# Mutating a minibinder against a Pseudomonas DUF1090 protein

The target was a DUF1090 family protein from Pseudomonas, and the sequence used may represent just one domain of it.

Target sequence: MKRLLGCGLLVLAGALSFQASAADDDTCNANIQRLQDRVNSAGTTDPKVKELVTKDIESASAARDKGNVKECLAITDRVKSRLDKYNK

The site lay on the target's helices, mainly along a stretch where Lys70, Glu71, Asp77, Arg78 and Arg82 surround the nonpolar Leu73, Ala74 and Ile75. The starting design, which served as the first lead, was an 81-residue minibinder with two helices.

Starting sequence: SIVIIILIIELIIKIKELINLIKELKKLKKKLKKAKKKGDSPEEILEIEDKIETKALVIRMTLREILINIILTIIAIQAHN

In silico complex, binder last:
């Protein structure tokens, strides 16, 4: 029983490492889409905010294209937090 | 044993990545200090601060991955025995 649980954990650890890389890429793409949709919505059409968020979305896309998915996730998370602050 | 070797190689790669990220963060903080002394526009200072925040988040993500990898490597070694 304990050895089966240990083997299961080892397989899960290996799968999580590979799957996290692929899932992070999908999450990066989803975050970019979500931020673009949020910016384009009538409720968030302050031109200054839209310009800043669009630049950040472009920076996140550029990081993704270079293969730096962690930077993409970091940029999109920062932008989301900033937007949440403004839209109390 | 292959799993353990893969985990160790991944750990080494992540530690190298962490060291590079810390070096880049130090460069950005130095750049921010210079920009504030020069009296650069608030928008330029905010851009550098945003880059610092982004890099800090990436460092935090990498640290979390390293800690998880260390824990999993210890578990893998114990399970192998």
């Amino acid at each position: 029983m304990k050895r089966l649980l240990g083997c299961g954990l080892l397989v899960l650890a290996g799968a999580l490492s590979f799957q996290a890389s692929a899932a992070d890429d999908d999450t990066c793409n989803a975050n970019i889409q979500r931020l673009q949709d949020r910016v384009n919505s009538a409720g968030t059409t302050d031109p200054k905010v839209k310009e800043l968020v669009t630049k950040d979305i472009e920076s996140a896309s550029a990081a993704r294209d270079k293969g730096n998915v962690k930077e993409c996730l970091a940029i999109t998370d920062r932008v989301k937090s900033r937007l949440d602050k403004y839209n109390k | 044993s292959i799993v353990i070797i893969i985990l160790i190689i991944e750990l080494i790669i992540k530690i190298k990545e962490l060291i590079n990220l810390i070096k880049e963060l130090k460069k950005l903080k130095k750049k921010l200090k210079k920009a504030k002394k020069k009296g650069d526009s608030p928008e330029e200072i905010l851009e550098i601060e945003d880059k610092i925040e982004t890099k800090a988040l990436v460092i935090r993500m990498t640290l979390r991955e390293i800690l998880i990898n260390i824990i999993l490597t210890i578990i893998a070694i114990q399970a192998h025995n």

Nothing was measured in a laboratory: all structures were predicted, and each effect was judged from a computed assessment of the interface. Mutations always refer to binder residues.

## Val58Asp and Glu65Gln

Val58Asp with Glu65Gln scored far below the starting design. On the binder's second helix, Val58 had rested against target Lys70 and Glu71, while Glu65 formed a salt bridge with Lys70. The mutant could not be placed reliably, so its contacts were unknown. An acid beside Glu71 and the loss of the bridge were both plausible costs, but the pairing left them unresolved.

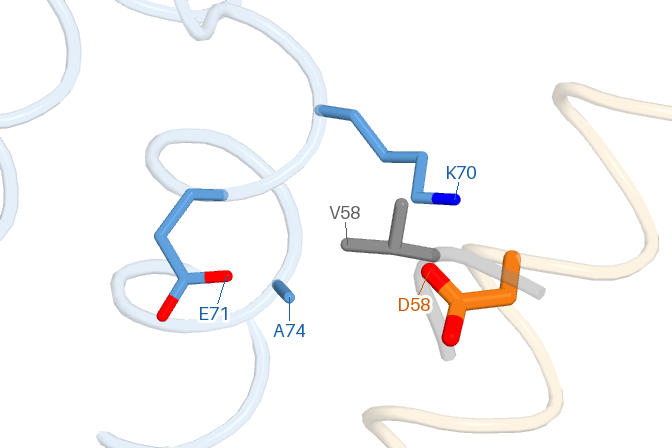
Val58Asp beside target Lys70, Glu71 and Ala74, with the old side chain in gray, the new one in orange and target residues in blue. Dashes in these pictures mark polar contacts in a single prediction; the text follows the consensus of the predictions, so the two can differ.

## Glu65Arg

Glu65Arg was predicted to diminish binding sharply. The original glutamate paired with target Lys70 but also sat near the like-charged Asp24. Arginine might have suited Asp24, yet no dependable complex emerged, suggesting that complementing Lys70 mattered more.

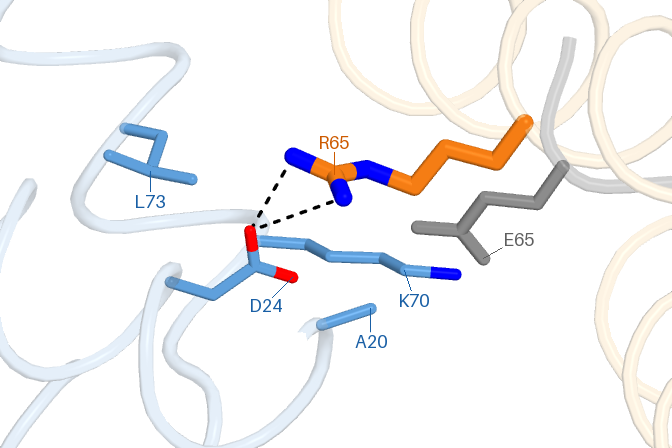
Glu65Arg with target Ala20, Asp24, Lys70 and Leu73.

## Asp50Ser and Asn81Ile

Together, Asp50Ser and Asn81Ile were computed to be unfavorable. Asp50, on the second helix, had formed salt bridges with target Arg78 and Arg82, despite lying near the acidic Asp56. Asn81, at the binder's tail, had no stable contact. The mutant's placement was uncertain; losing the arginine pairing seemed the likelier cause, although neither mutation was tested alone.

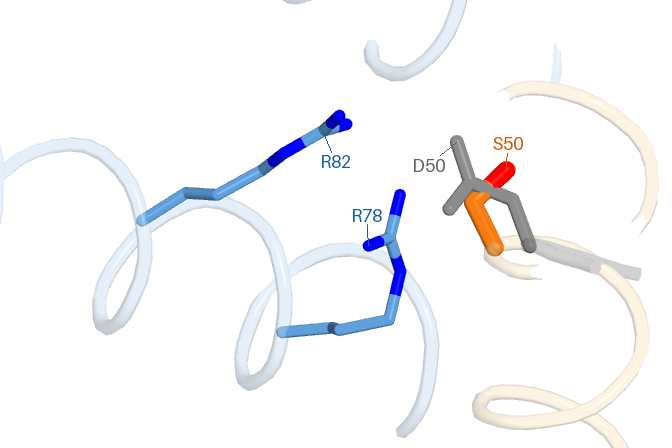
Asp50Ser with target Arg78 and Arg82.

## Glu17His and Leu57Phe

The design carrying Glu17His and Leu57Phe scored below the current lead. Glu17 had reached from the first helix to form a salt bridge with target Lys70, and Leu57, on the second, lay against Ala74. Histidine gave up the negative charge and phenylalanine added rigid bulk. Either could explain why the model found no convincing arrangement.

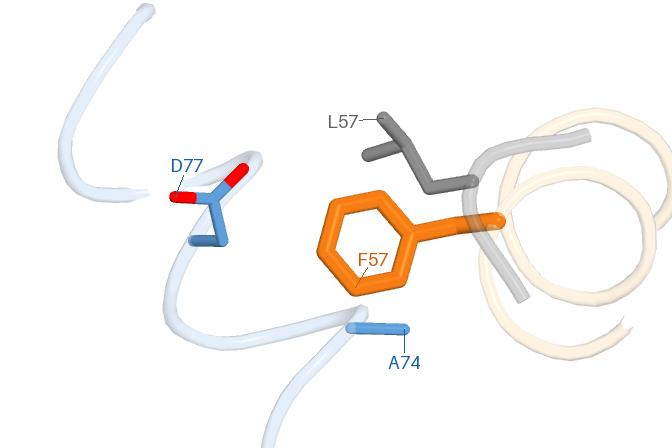
Leu57Phe with target Ala74 and Asp77.

## Asp50Gln

On its own, Asp50Gln was predicted to diminish binding, and the binder's position became unclear. Glutamine can form hydrogen bonds, but it is neutral and longer than aspartate. In this background, it apparently could not replace the short acid's fit against target Arg78 and Arg82.

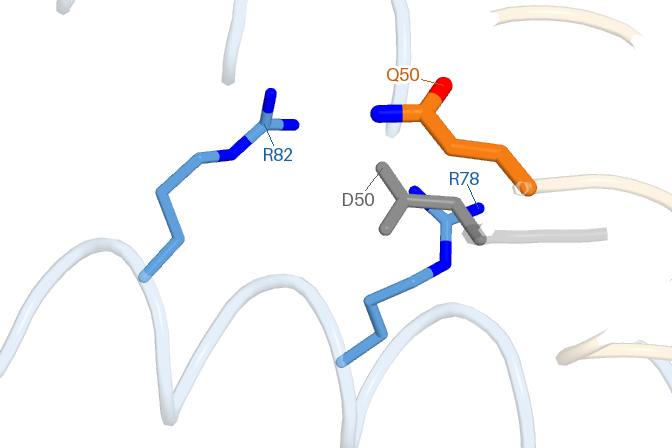
Asp50Gln with target Arg78 and Arg82.

## Met61Trp and Glu65Ser

Combining Met61Trp with Glu65Ser was computed to be strongly unfavorable. The flexible Met61, on the second helix, had nestled against target Lys70, Leu73 and Ala74. Tryptophan may have crowded that patch, while serine could not retain Glu65's salt bridge to Lys70. No trustworthy complex was obtained, and the blame could not be divided.

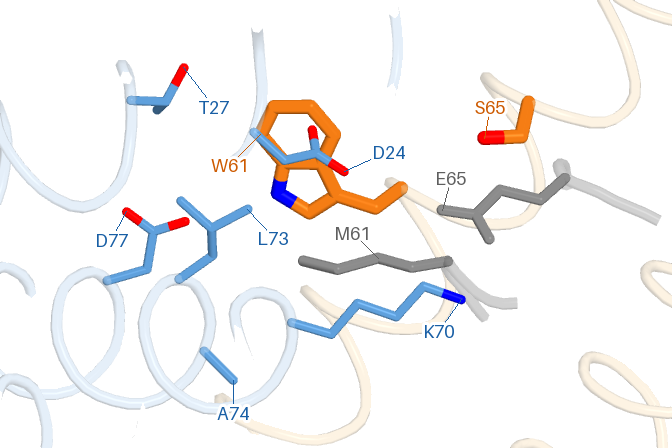
Met61Trp and Glu65Ser with target Asp24, Thr27, Lys70, Leu73, Ala74 and Asp77.

## Asn81Ser

Asn81Ser scored about level with the current lead and was not kept. Neither side chain made lasting contact with the target, consistent with a terminal residue outside the interface.

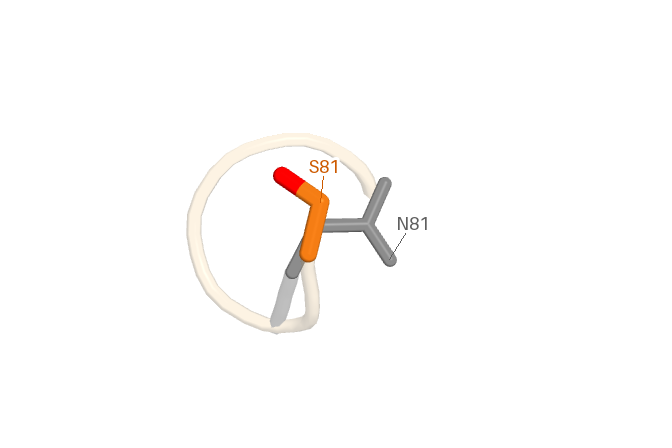
Asn81Ser, with the old binder overlaid on the new pose and no target residue near enough to draw.

## Glu10Asp

Glu10Asp was computed to be roughly neutral, so the lead stood. On the first helix, Glu10 had made a hydrogen bond with target Ser17, which the shorter aspartate lost. Binder Thr54 also lost its packing against target Ile75. Neither contact appeared essential.

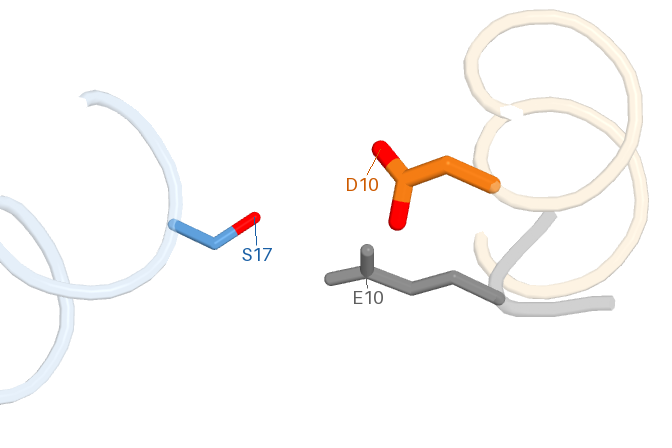
Glu10Asp with target Ser17.

## Glu53Arg

The charge reversal Glu53Arg scored below the current lead. Glu53, on the second helix, had leaned against target Arg78. A positive side chain there may have been repelled by Arg78 and nearby Arg82, though the predicted complex was too uncertain to show this.

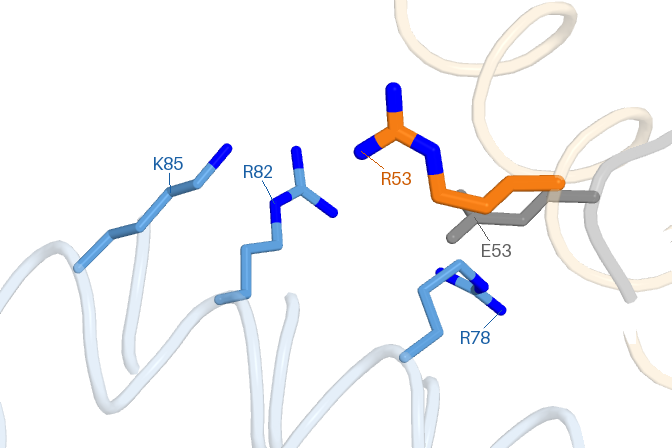
Glu53Arg with target Arg78, Arg82 and Lys85.

## Asp50Gln and Met61Asp

Asp50Gln paired with Met61Asp was predicted to diminish binding severely, leaving no credible placement. Because Asp50Gln alone had cost less, Met61Asp probably added damage. A short, charged side chain would poorly replace methionine's nonpolar packing against target Leu73 and Ala74.

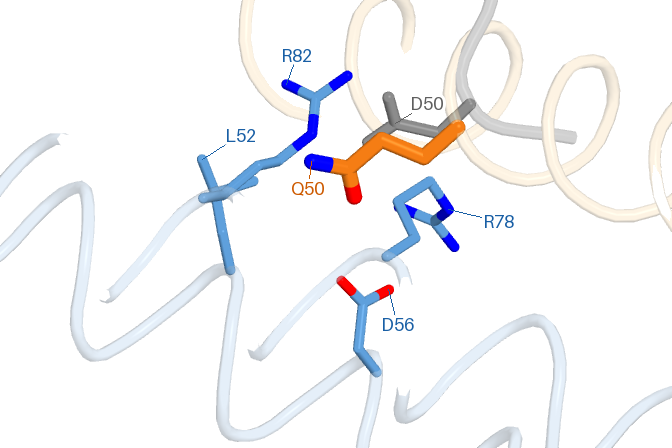
Asp50Gln with target Leu52, Asp56, Arg78 and Arg82.

## Leu57Met

Leu57Met left predicted binding essentially unchanged and was not adopted. Methionine lay against target Ala74 just as leucine had, although binder Met61 lost its own contact with that alanine. Position 57 evidently tolerated a flexible side chain of similar size.

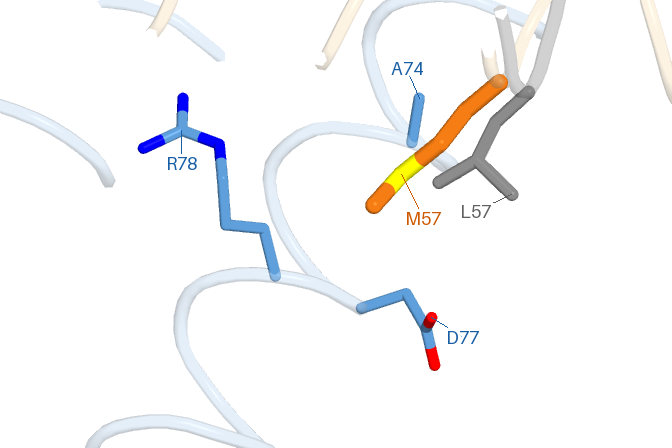
Leu57Met with target Ala74, Asp77 and Arg78.

## Thr54Ala

Thr54Ala scored far below the current lead. Thr54, on the second helix, had touched target Ala74 and Ile75 and made a hydrogen bond with Arg78. Alanine offered less surface and no hydroxyl, and the binder could no longer be positioned with confidence. The position seemed to need a polar partner for Arg78, enough bulk to pack, or both.

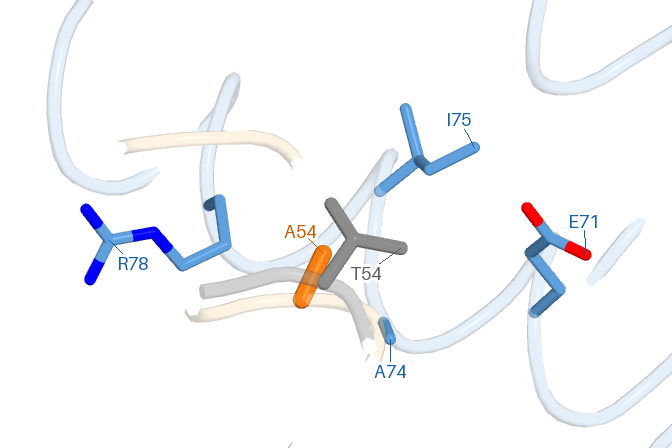
Thr54Ala with target Glu71, Ala74, Ile75 and Arg78.

## Asp50Asn and Leu57Lys

Asp50Asn with Leu57Lys was predicted to boost binding, and this design became the current lead. Asn50 gave up aspartate's salt bridges but still lay against target Arg78 and formed a hydrogen bond with Arg82, without the like-charge encounter with Asp56. Unlike serine or glutamine, asparagine closely preserves aspartate's shape.

Lys57 retained leucine's contact with target Ala74, touched Arg78 and gained a salt bridge with Asp77. Lysine's hydrocarbon stem can pack while its tip pairs with an acid, which plausibly suited this spot. Neither mutation was tried separately, so the gain belonged to the pair.

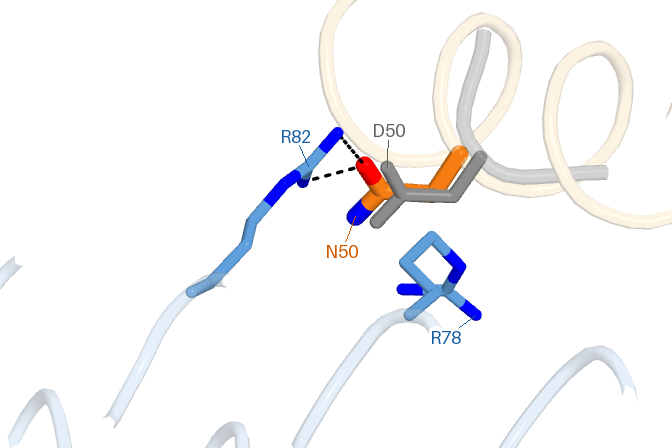
Asp50Asn with target Arg78 and Arg82.

## Glu43Asp

Glu43Asp scored on a par with the new lead and was set aside. In that lead, Glu43, early in the second helix, formed a salt bridge with target Lys48. Aspartate preserved it, so side-chain length seemed to matter little there.

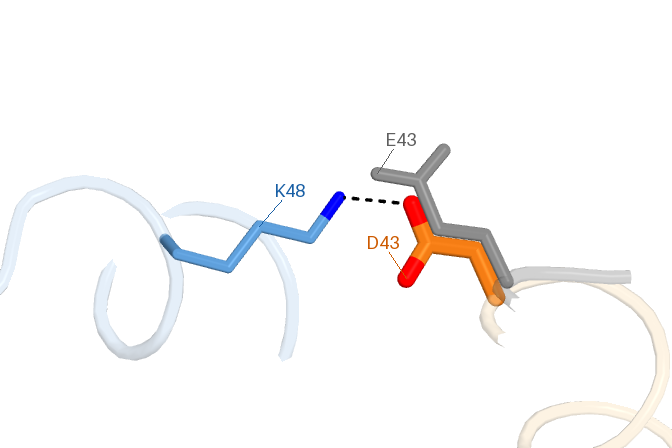
Glu43Asp with target Lys48.

## Thr54Asp

Thr54Asp was computed to be strongly favorable and joined Asn50 and Lys57 in the current lead. Aspartate kept threonine's packing against target Ala74 and Ile75 while turning the hydrogen bond with Arg78 into a salt bridge. Read alongside Thr54Ala, this suggested that the position rewarded a compact side chain able to engage Arg78, especially a negatively charged one.

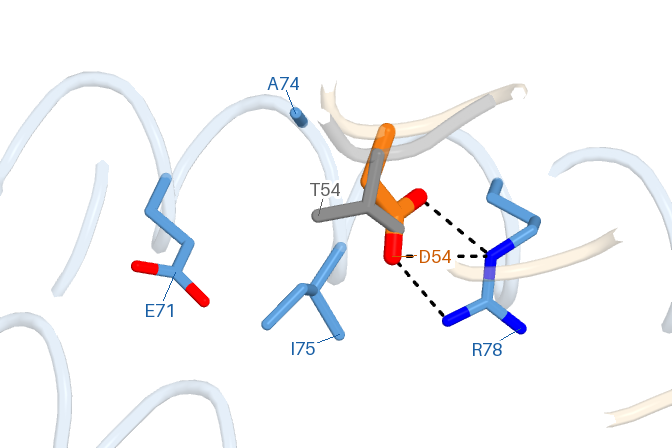
Thr54Asp with target Glu71, Ala74, Ile75 and Arg78.

## Lys29Arg

Lys29Arg made no appreciable difference to predicted binding and was not retained. This first-helix position had no persistent target contact before or after the mutation, and its charge stayed the same.

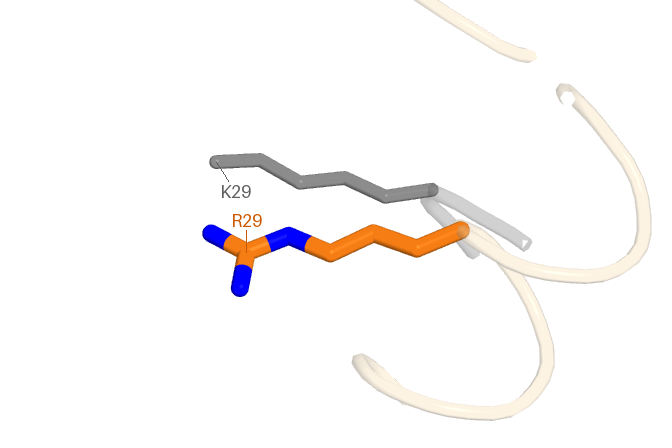
Lys29Arg, with no target residue close enough to draw.

## The resulting design

The best design carried Asp50Asn, Thr54Asp and Leu57Lys. It scored far above the starting design, and its interface was predicted with confidence.

Best sequence: SIVIIILIIELIIKIKELINLIKELKKLKKKLKKAKKKGDSPEEILEIENKIEDKAKVIRMTLREILINIILTIIAIQAHN

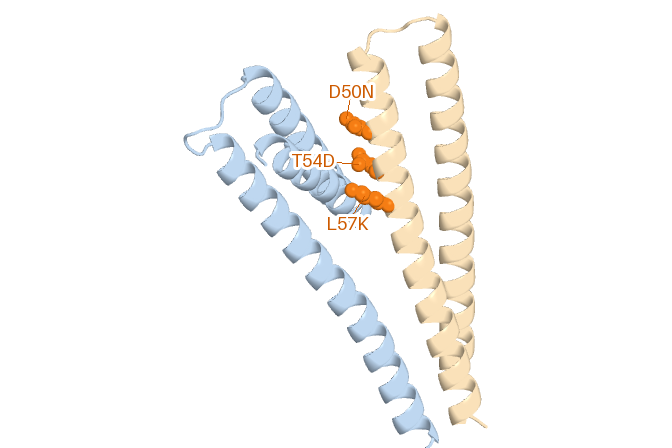
The whole final complex, with the target in pale blue, the binder in pale orange and side chains that differ from the start as orange spheres.

## What this target wants from a binder

The predictions favored one face of the binder's second helix, carrying positions 50, 53, 54, 57, 58, 61 and 65, matched to the target's alternating charges. Toward the target's arginines, they favored aspartate at 54 for Arg78 and glutamate at 53, which formed a salt bridge with Arg82 in the best design. Position 50 accommodated aspartate, or asparagine when accompanied by Lys57, whose side chain crossed target Ala74 to reach Asp77.

Farther along, the favored design kept nonpolar Val58 against target Lys70 and Glu71, and Met61 against Lys70 and Leu73. Glu65 and the first helix's Glu17 supplied negative charge for Lys70. The evidence for binder positions 17, 58 and 61 came only from paired mutations and was therefore less direct.

The predictions argued against arginine at 53 or 65, alanine at 54 and glutamine at 50, and more tentatively against acids at 58 or 61 and large aromatics at 57 or 61. Conservative mutations at 10, 29, 43 and 81 made little computed difference. Overall, the modelled interface favored side chains that packed against the target helix while meeting each of its charges with a complementary group.